An arginine sits midway along the helix that forms most of this site, with nonpolar patches to either side. The target is a thiol-disulfide oxidoreductase from Hyphomonadaceae, and the binder is an 88-residue miniprotein. Nothing here is measured: all structures and outcomes are computed predictions.

Target sequence: MQKLKVLYNSVCPVCREGICAFERRTRQDGDKVAYVDVSRTPDAFRDMGVSLDDVRFKLHAITPEGELLRGWPAIARLWRVTPGFGWLAIVGDAPGVNLISAGLYDVTARLLLVWNRLNKRW

Starting binder: PSARQMEMMTMLGQMLAVLFLLRKNPDVSLEDAKETLRDLRKELAEKGLDEWAERELERIVEEAESAEEVIREFEEVIEEFAERVKAA

A model of the two together, with the target as the first chain:
Amino acid sequence: MQKLKVLYNSVCPVCREGICAFERRTRQDGDKVAYVDVSRTPDAFRDMGVSLDDVRFKLHAITPEGELLRGWPAIARLWRVTPGFGWLAIVGDAPGVNLISAGLYDVTARLLLVWNRLNKRW
Amino acid sequence: PSARQMEMMTMLGQMLAVLFLLRKNPDVSLEDAKETLRDLRKELAEKGLDEWAERELERIVEEAESAEEVIREFEEVIEEFAERVKAA
């Protein structure tokens, strides 16, 4: 059975700590998520069109069915399988609300990207 | 607000985030400032950024001679874009 694959960049300390917290929770609940650090394997998903720069920009995920998710959809999918976070995914994906969720995520992701770049982390 | 207006508000937020961080880092090099705008332009184009805004961002990346000029010129683009968001 294929796991949900979450593609992240460990060079960003905020991203790394967040992923660690999610990994602990999902490992304790059936271990349904594989977390892939693309900074260590930058070519692993190039055949799906995912580069290290893409993951530096925002979170990506690959569903067990092989669908590529970017940004808020990837976050929501991870939350749906994480104990204690399912209700946040349901609320954040509600019609209308999901546009706000995606916008907030994209602004936050841009802040993190610029912050990391100006701190020369890549 | 329409789905398009919401997306324009997101783009405005992303522009403001870039401006904020460039201003907080006054020692930013010209090349880092240009690269930051180049990256932003790439994402905003995927969201369907208006051609005038794409041209203005590209002009700044190509023509600015200092990080201060990048910041000043970018703020002007943001002000005009914000007016268009209000009108949408």
């Amino acid at each position: 059975m294929q796991k949900l694959k979450v593609l992240y960049n460990s060079v960003c300390p905020v991203c790394r700590e967040g992923i660690c917290a999610f990994e602990r929770r999902t490992r304790q609940d059936g271990d349904k998520v594989a977390y892939v650090d693309v900074s260590r394997t930058p070519d692993a998903f190039r055949d799906m069109g995912v580069s290290l720069d893409d993951v530096r920009f925002k979170l990506h995920a690959i569903t067990p069915e092989g669908e590529l998710l970017r940004g808020w959809p990837a976050i929501a999918r991870l939350w749906r399988v994480t104990p204690g976070f399912g209700w946040l995914a349901i609320v954040g994906d509600a019609p209308g609300v999901n546009l706000i969720s995606a916008g907030l995520y994209d602004v936050t992701a841009r802040l993190l990207l610029v912050w990391n770049r100006l701190n020369k982390r890549w | 607000p329409s789905a398009r207006q919401m997306e324009m508000m997101t783009m405005l937020g992303q522009m403001l985030a870039v401006l904020f961080l460039l201003r907080k880092n006054p020692d930013v090099s010209l090349e880092d400032a240009k690269e930051t705008l180049r990256d932003l332009r790439k994402e905003l184009a995927e969201k369907g950024l208006d051609e005038w805004a794409e041209r203005e961002l590209e002009r700044i990346v190509e023509e600015a001679e200092s990080a201060e000029e990048v910041i000043r010129e970018f703020e002007e683009v943001i002000e005009e874009f914000a007016e268009r968001v209000k009108a949408a």

That arginine is the target's R110. The binder's first helix lies along the target from L99 to W115, and its second offers charged side chains to target K58, D106, R110, R117 and K120. Swaps are always in the binder. Each variant is made from, and compared with, the best design so far, called the parent.

Q: Binder Q14, in helix 1, lies against target D106, V107 and R110 and hydrogen-bonds to D106's backbone; D32, in helix 2, pairs with target K120. Any predicted binding penalty from Q14->R/D32->E?

A: Yes, a large one, and the parent stays. No reliable pose emerges. An arginine beside target R110 may be repelled, though this variant cannot separate the swaps.

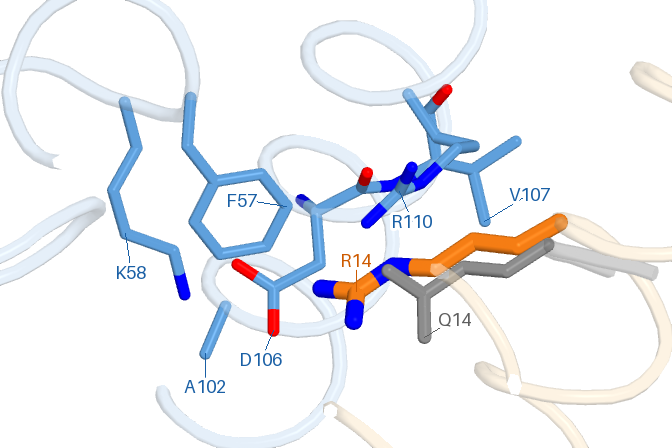
Q14->R laid onto the parent's pose, with the old side chain gray, the new one orange, and target residues including D106, V107 and R110 blue. Only one of the repeated predictions is pictured each time, with dashes for its possible hydrogen bonds; the text goes by what most predictions agree on, which may be fewer bonds.

Q: Binder A3, early in helix 1, only grazes target L99. If we make A3->V, do we lose predicted affinity?

A: No, the model shows a gain, and V3 is carried forward. Valine settles against target L99, while binder E43 loses its salt bridge to target R110. The extra methyl groups probably help cover the leucine.

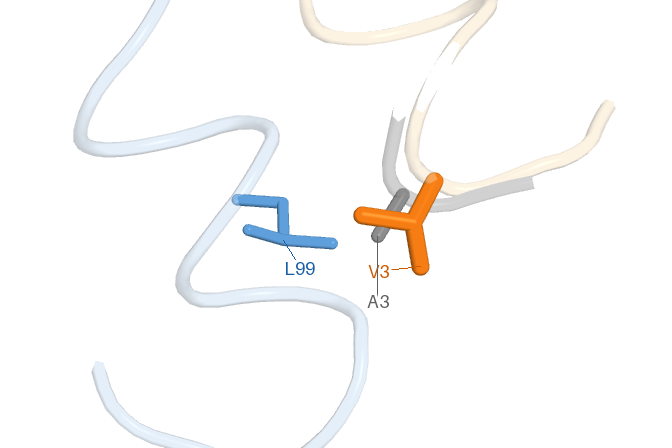
A3->V beside target L99.

Q: In helix 2, binder E35 brushes target R117 and D39 forms a salt bridge with it. What is the predicted binding consequence of E35->D/D39->L?

A: Greatly reduced binding in the model, so both swaps are dropped. The binder cannot be placed with confidence. Leucine cannot pair with arginine's charge, a plausible cause, although the shorter acid at 35 may contribute.

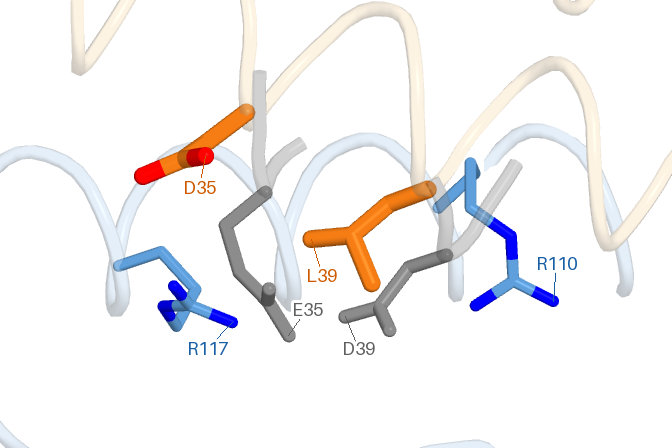
E35->D/D39->L near target R110 and R117.

Q: Binder E35 skims target R117; E43, further along helix 2, touches target F57, pairs with K58 and sits near the like-charged D106. Would E35->G/E43->Q be expected to hurt how this binder sticks?

A: Yes, it is predicted to hurt badly, and the parent stands. Q43 keeps target F57 and hydrogen-bonds to R110, but gives up the K58 salt bridge. That loss may matter, as may glycine's tendency to loosen a helix.

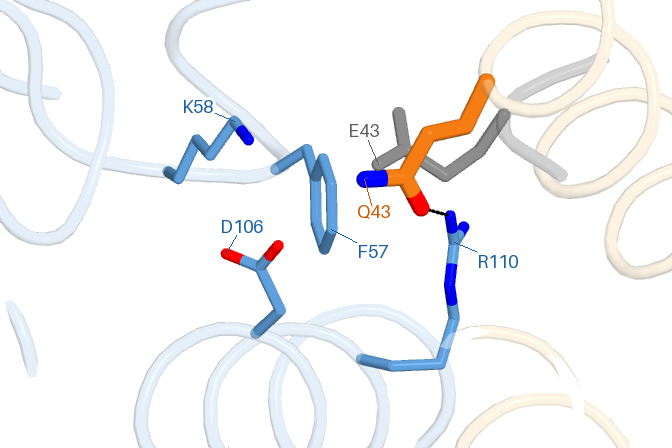
E43->Q among target F57, K58, D106 and R110.

Q: Binder V3 rests on target L99, and E43 meets target F57 and K58. Any computed binding penalty from V3->T/E43->Y?

A: Yes, a heavy one, and neither swap is kept. There is no trustworthy pose to read. Threonine makes a greasy contact more polar, and tyrosine puts a bulky ring where a charge was; either could be responsible.

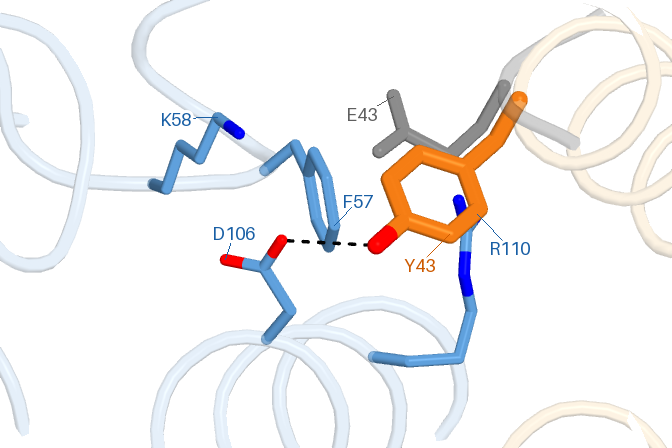
E43->Y with target F57, K58, D106 and R110.

Q: In helix 1, binder M6 covers target L99 and I100, while Q14 contacts target D106, V107 and R110, now hydrogen-bonding to the arginine. If we make M6->E/Q14->M, do we lose modelled affinity?

A: Yes, predicted affinity falls, and the parent remains. E6 hardly reaches target L99, and M14 keeps its neighbours without the hydrogen bond. Charge on a nonpolar patch and the missing bond are both plausible costs.

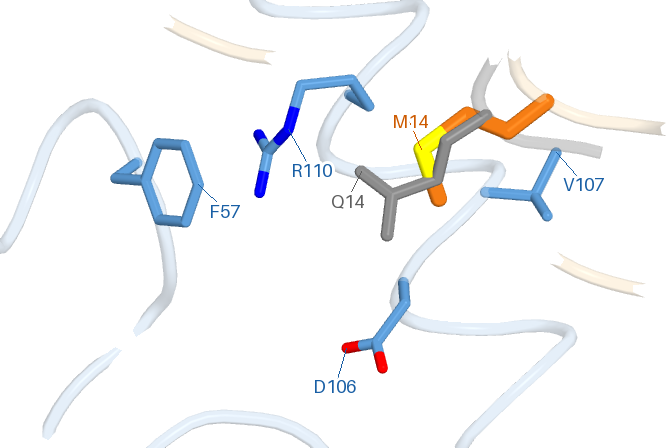
Q14->M near target F57, D106, V107 and R110.

Q: Binder L49, in a loop, and A82, in helix 4, have no lasting contact with the target. How does L49->V/A82->E affect predicted binding?

A: Modelled binding is sharply reduced, so the variant is discarded. Neither new residue engages the target, yet binder V18 leaves target R110, L21 leaves target W115, and K42 picks up target D54 and F57. A change within the binder's fold may shift its seating; direct contacts offer no explanation.

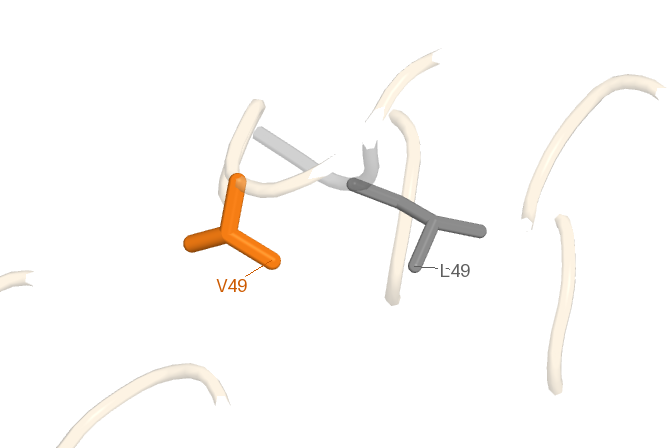
L49->V, with the old binder laid onto the new pose and no target residue close enough to draw.

Q: Binder L21, in helix 1, nestles among target L111, V114 and W115; L40, in helix 2, leans on target R110. Would L21->I/L40->Q weaken the modelled grip?

A: Yes, it should weaken it greatly, and the parent is retained. I21 holds only target L111, and Q40 scarcely meets target R110. Isoleucine branches nearer the backbone and glutamine is polar, so both probably sacrifice useful packing.

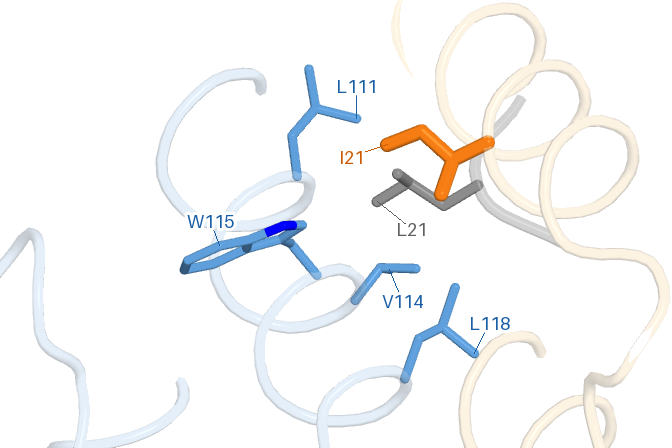
L21->I facing target L111, V114, W115 and L118.

Q: Binder Q14 fits against target D106 and V107 and hydrogen-bonds to R110. Any predicted binding penalty from Q14->Y alone?

A: Yes, a severe one, so glutamine stays. The model finds no dependable pose. This single swap suggests that the position suits a slender, flexible polar side chain much better than a rigid ring.

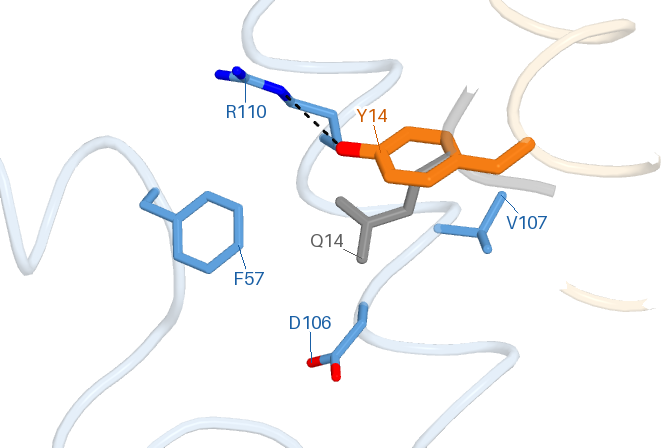
Q14->Y beside target F57, D106, V107 and R110.

Q: Binder F20, in helix 1, just reaches target L111, and N25, in the following loop, touches target L118. If we make F20->I/N25->Y, do we lose computed affinity?

A: No, predicted affinity rises, and this becomes the parent. I20 makes no steady target contact, while Y25 spreads over target L118 and N119 and hydrogen-bonds to the latter. Tyrosine's reach and mixed character seem to suit this end of the site, though its effect is not isolated.

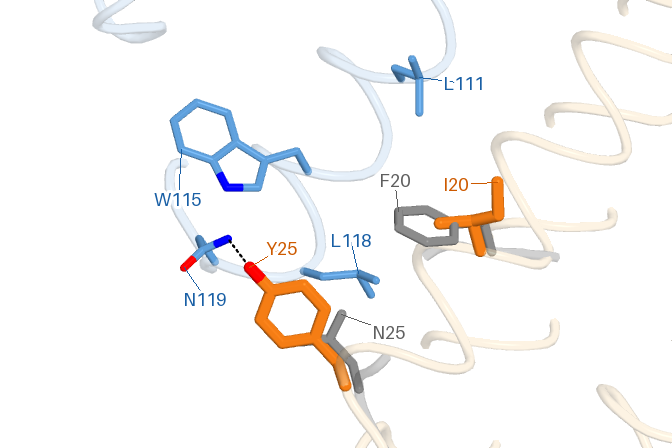
F20->I/N25->Y with target L111, W115, L118 and N119.

Q: Binder A17, in helix 1, sits against target L111, and D32 pairs with target K120. What does A17->S/D32->E mean for predicted binding?

A: Essentially unaltered binding in the model; the parent stays. Both contacts survive, presumably because serine is still small and glutamate still acidic. This tolerance points to Q14->R as the likelier culprit in the first variant.

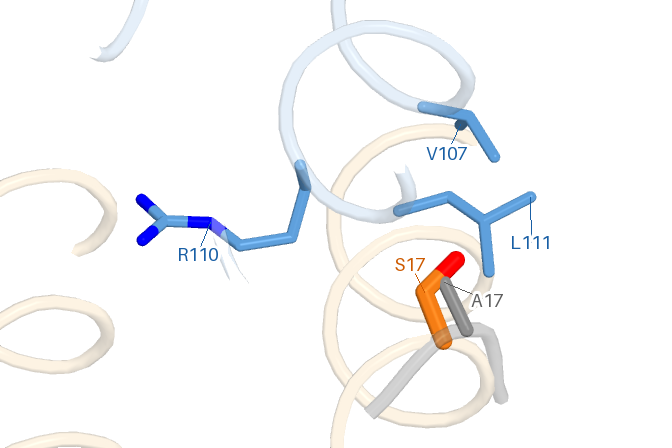
A17->S near target V107, R110 and L111.

Q: Binder A17 meets target L111 with just a methyl group. Would A17->F be expected to hurt how the binder sticks?

A: Yes, it is predicted to hurt a great deal, and alanine is kept. No convincing complex forms. Since serine is tolerated here, size is the likely problem: a phenyl ring may wedge the helices apart.

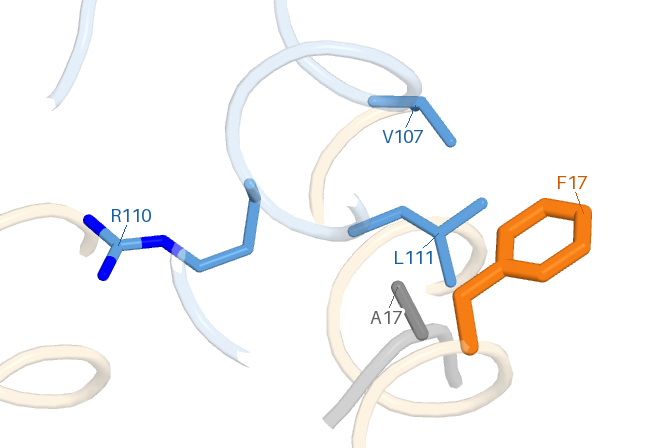
A17->F near target V107, R110 and L111.

Q: Binder L21 fills the patch made by target L111, V114 and W115. Any modelled binding penalty from L21->Y?

A: Yes, a large one, and leucine remains. Tyrosine touches the same residues, and binder E35 even gains a salt bridge to target R117, so the contacts do not explain the result. The ring or its hydroxyl may fit this nonpolar patch poorly.

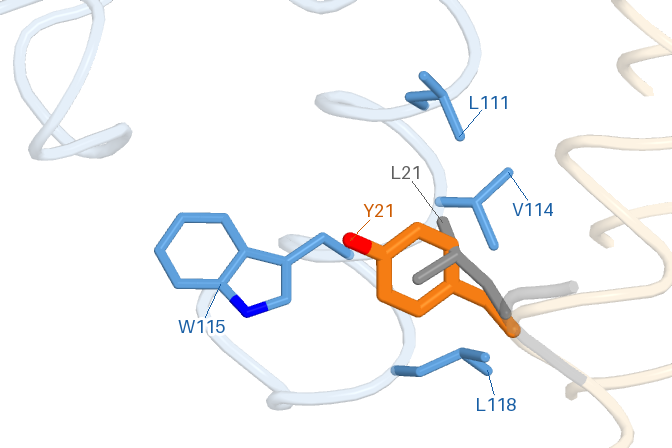
L21->Y facing target L111, V114, W115 and L118.

Q: Binder Q5, in helix 1, and F74, in helix 4, make no regular target contact. If we make Q5->H/F74->L, do we lose predicted affinity?

A: No, we gain it in the model, and both swaps join the parent. Neither new residue engages the target. Binder L22 now meets target L118, while Q14 lets go of target D106, and E43 of target F57 and K58. The benefit is presumably indirect, and cannot be assigned to either swap.

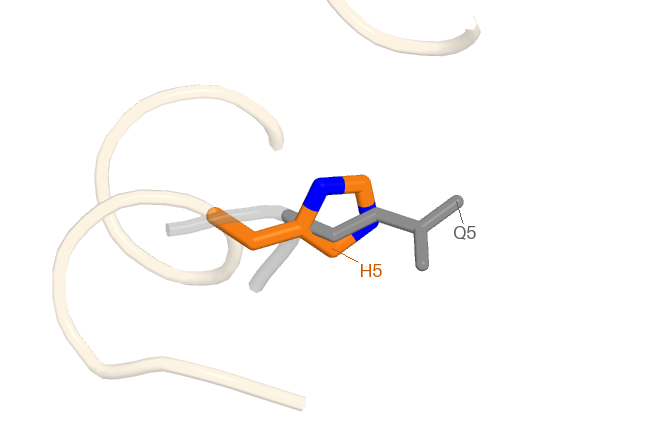
Q5->H, with no target residue near enough to draw.

Q: Binder D32 forms a salt bridge with target K120, in a loop at the site's edge. What is the computed binding consequence of D32->L?

A: Predicted binding is about the same, so D32 stays. Leucine lies against the lysine, and binder E35 gains a salt bridge to target R117. Either the original charge pair contributes little or these contacts make up for it.

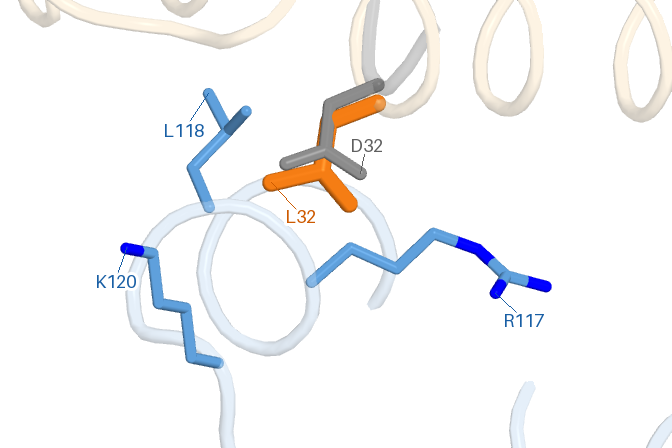
D32->L beside target R117, L118 and K120.

Q: Binder T10, in helix 1, lies over target G103; Y25 contacts target L118 and hydrogen-bonds to N119. Would T10->V/Y25->T hurt modelled binding?

A: Yes, it is predicted to suffer badly, and the parent stands. V10 still covers target G103, but T25 reaches only target L118, and binder M6 comes away from target L99 and I100. This fits a useful role for tyrosine, though losing the hydroxyl at 10 may also count.

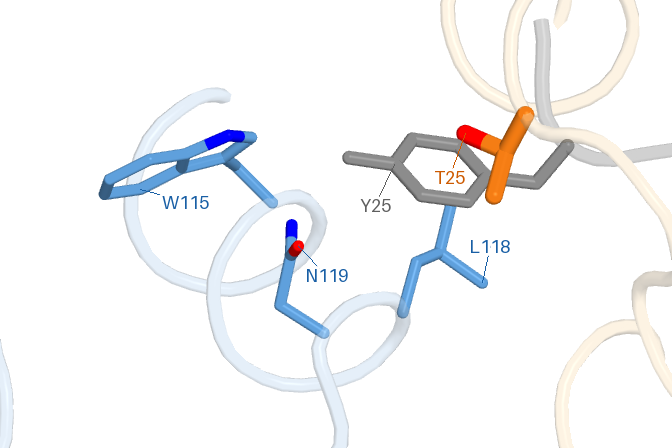
Y25->T with target W115, L118 and N119.

Q: Binder L22, late in helix 1, touches target L118, and D39 pairs with target R117. Any predicted binding penalty from L22->F/D39->Y?

A: Yes, a steep one; neither swap is adopted. F22 merely grazes target V114, Y39 turns to target F57 and L113, and binder L21 loses target W115. Both variants that remove D39 fare poorly, suggesting that its salt bridge matters, but each carries a second swap.

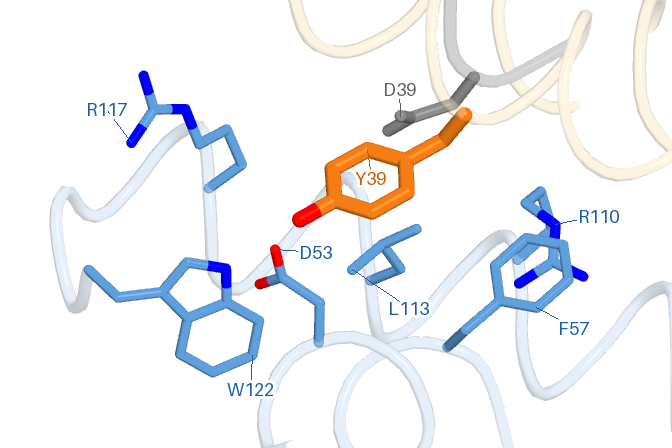
D39->Y among target residues including F57, R110, L113 and R117.

Q: Binder M6 rests on target L99 and I100, and L40 on target R110. If we make M6->F/L40->E, do we lose modelled affinity?

A: Yes, predicted affinity drops a long way, and the parent is unchanged. F6 keeps the same partners and E40 adds a salt bridge to target R110, but that arginine loses its hydrogen bond with binder Q14 and its contact with binder V18. The acid may draw it out of a better arrangement, or the ring at 6 may displace helix 1.

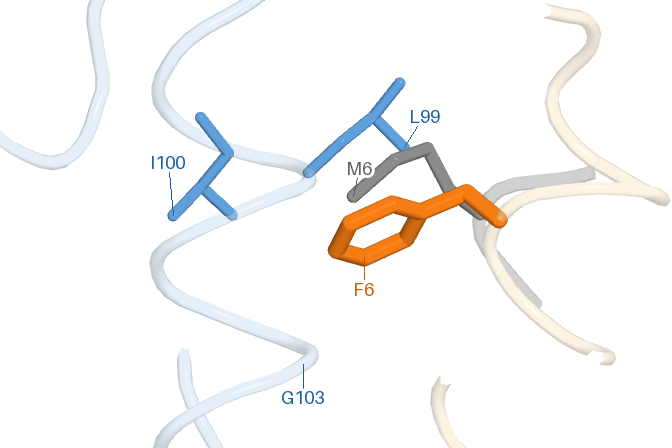
M6->F over target L99, I100 and G103.

Q: Binder K47, in helix 2, pairs with target D106 and lies near the like-charged K58. How does K47->R affect predicted binding?

A: Modelled binding hardly changes, and lysine stays. Arginine has the same charged neighbours, though binder E43 loses the salt bridge to target R110 that it has regained in this parent. Either positive side chain appears to serve.

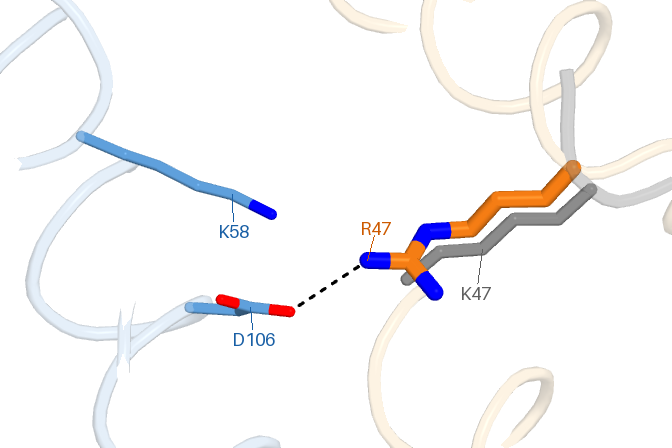
K47->R beside target K58 and D106.

The best design overall carries A3->V/Q5->H/F20->I/N25->Y/F74->L and is predicted to bind far better than the starting binder.

Final binder: PSVRHMEMMTMLGQMLAVLILLRKYPDVSLEDAKETLRDLRKELAEKGLDEWAERELERIVEEAESAEEVIRELEEVIEEFAERVKAA

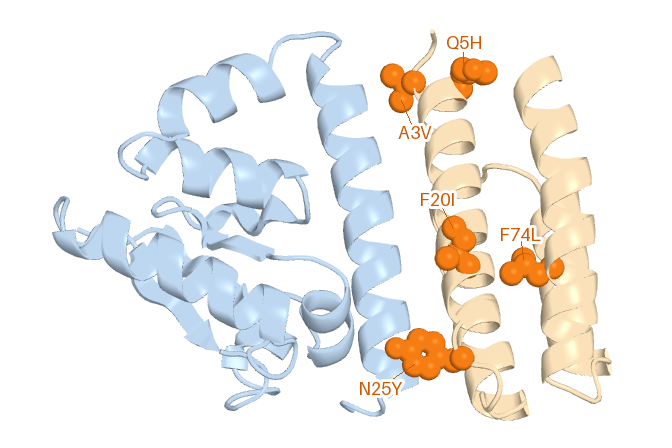
The whole final complex, with the target pale blue, the binder pale orange, and side chains that differ from the start as orange spheres.

For this target, the predictions favor a closely fitted, mostly nonpolar face on binder helix 1. V3 and M6 cover the target's L99 and I100 patch, T10 lies over target G103, a small residue at 17 meets target L111, and leucine at 21 spans target L111, V114 and W115. Target R110 is best served by a hydrogen bond from binder Q14, with binder V18 and L40 alongside. Tyrosine at binder position 25 extends the interface to target N119, although only valine at 3 shows a gain in isolation.

On binder helix 2, the predictions favor complementary charges: acids at 39 and 43 for target R117 and R110, and lysine or arginine at 47 for target D106. The case for those acids rests on paired swaps, while binder position 32 accepts either acid or leucine.

The models argue against aromatic rings at binder positions 14, 17 and 21 and, less directly, against positive charge at 14, an acid at 6 or a polar residue at 40. They also caution against treating positions away from the interface as free to change, or adding a salt bridge at the expense of helix 1's packing.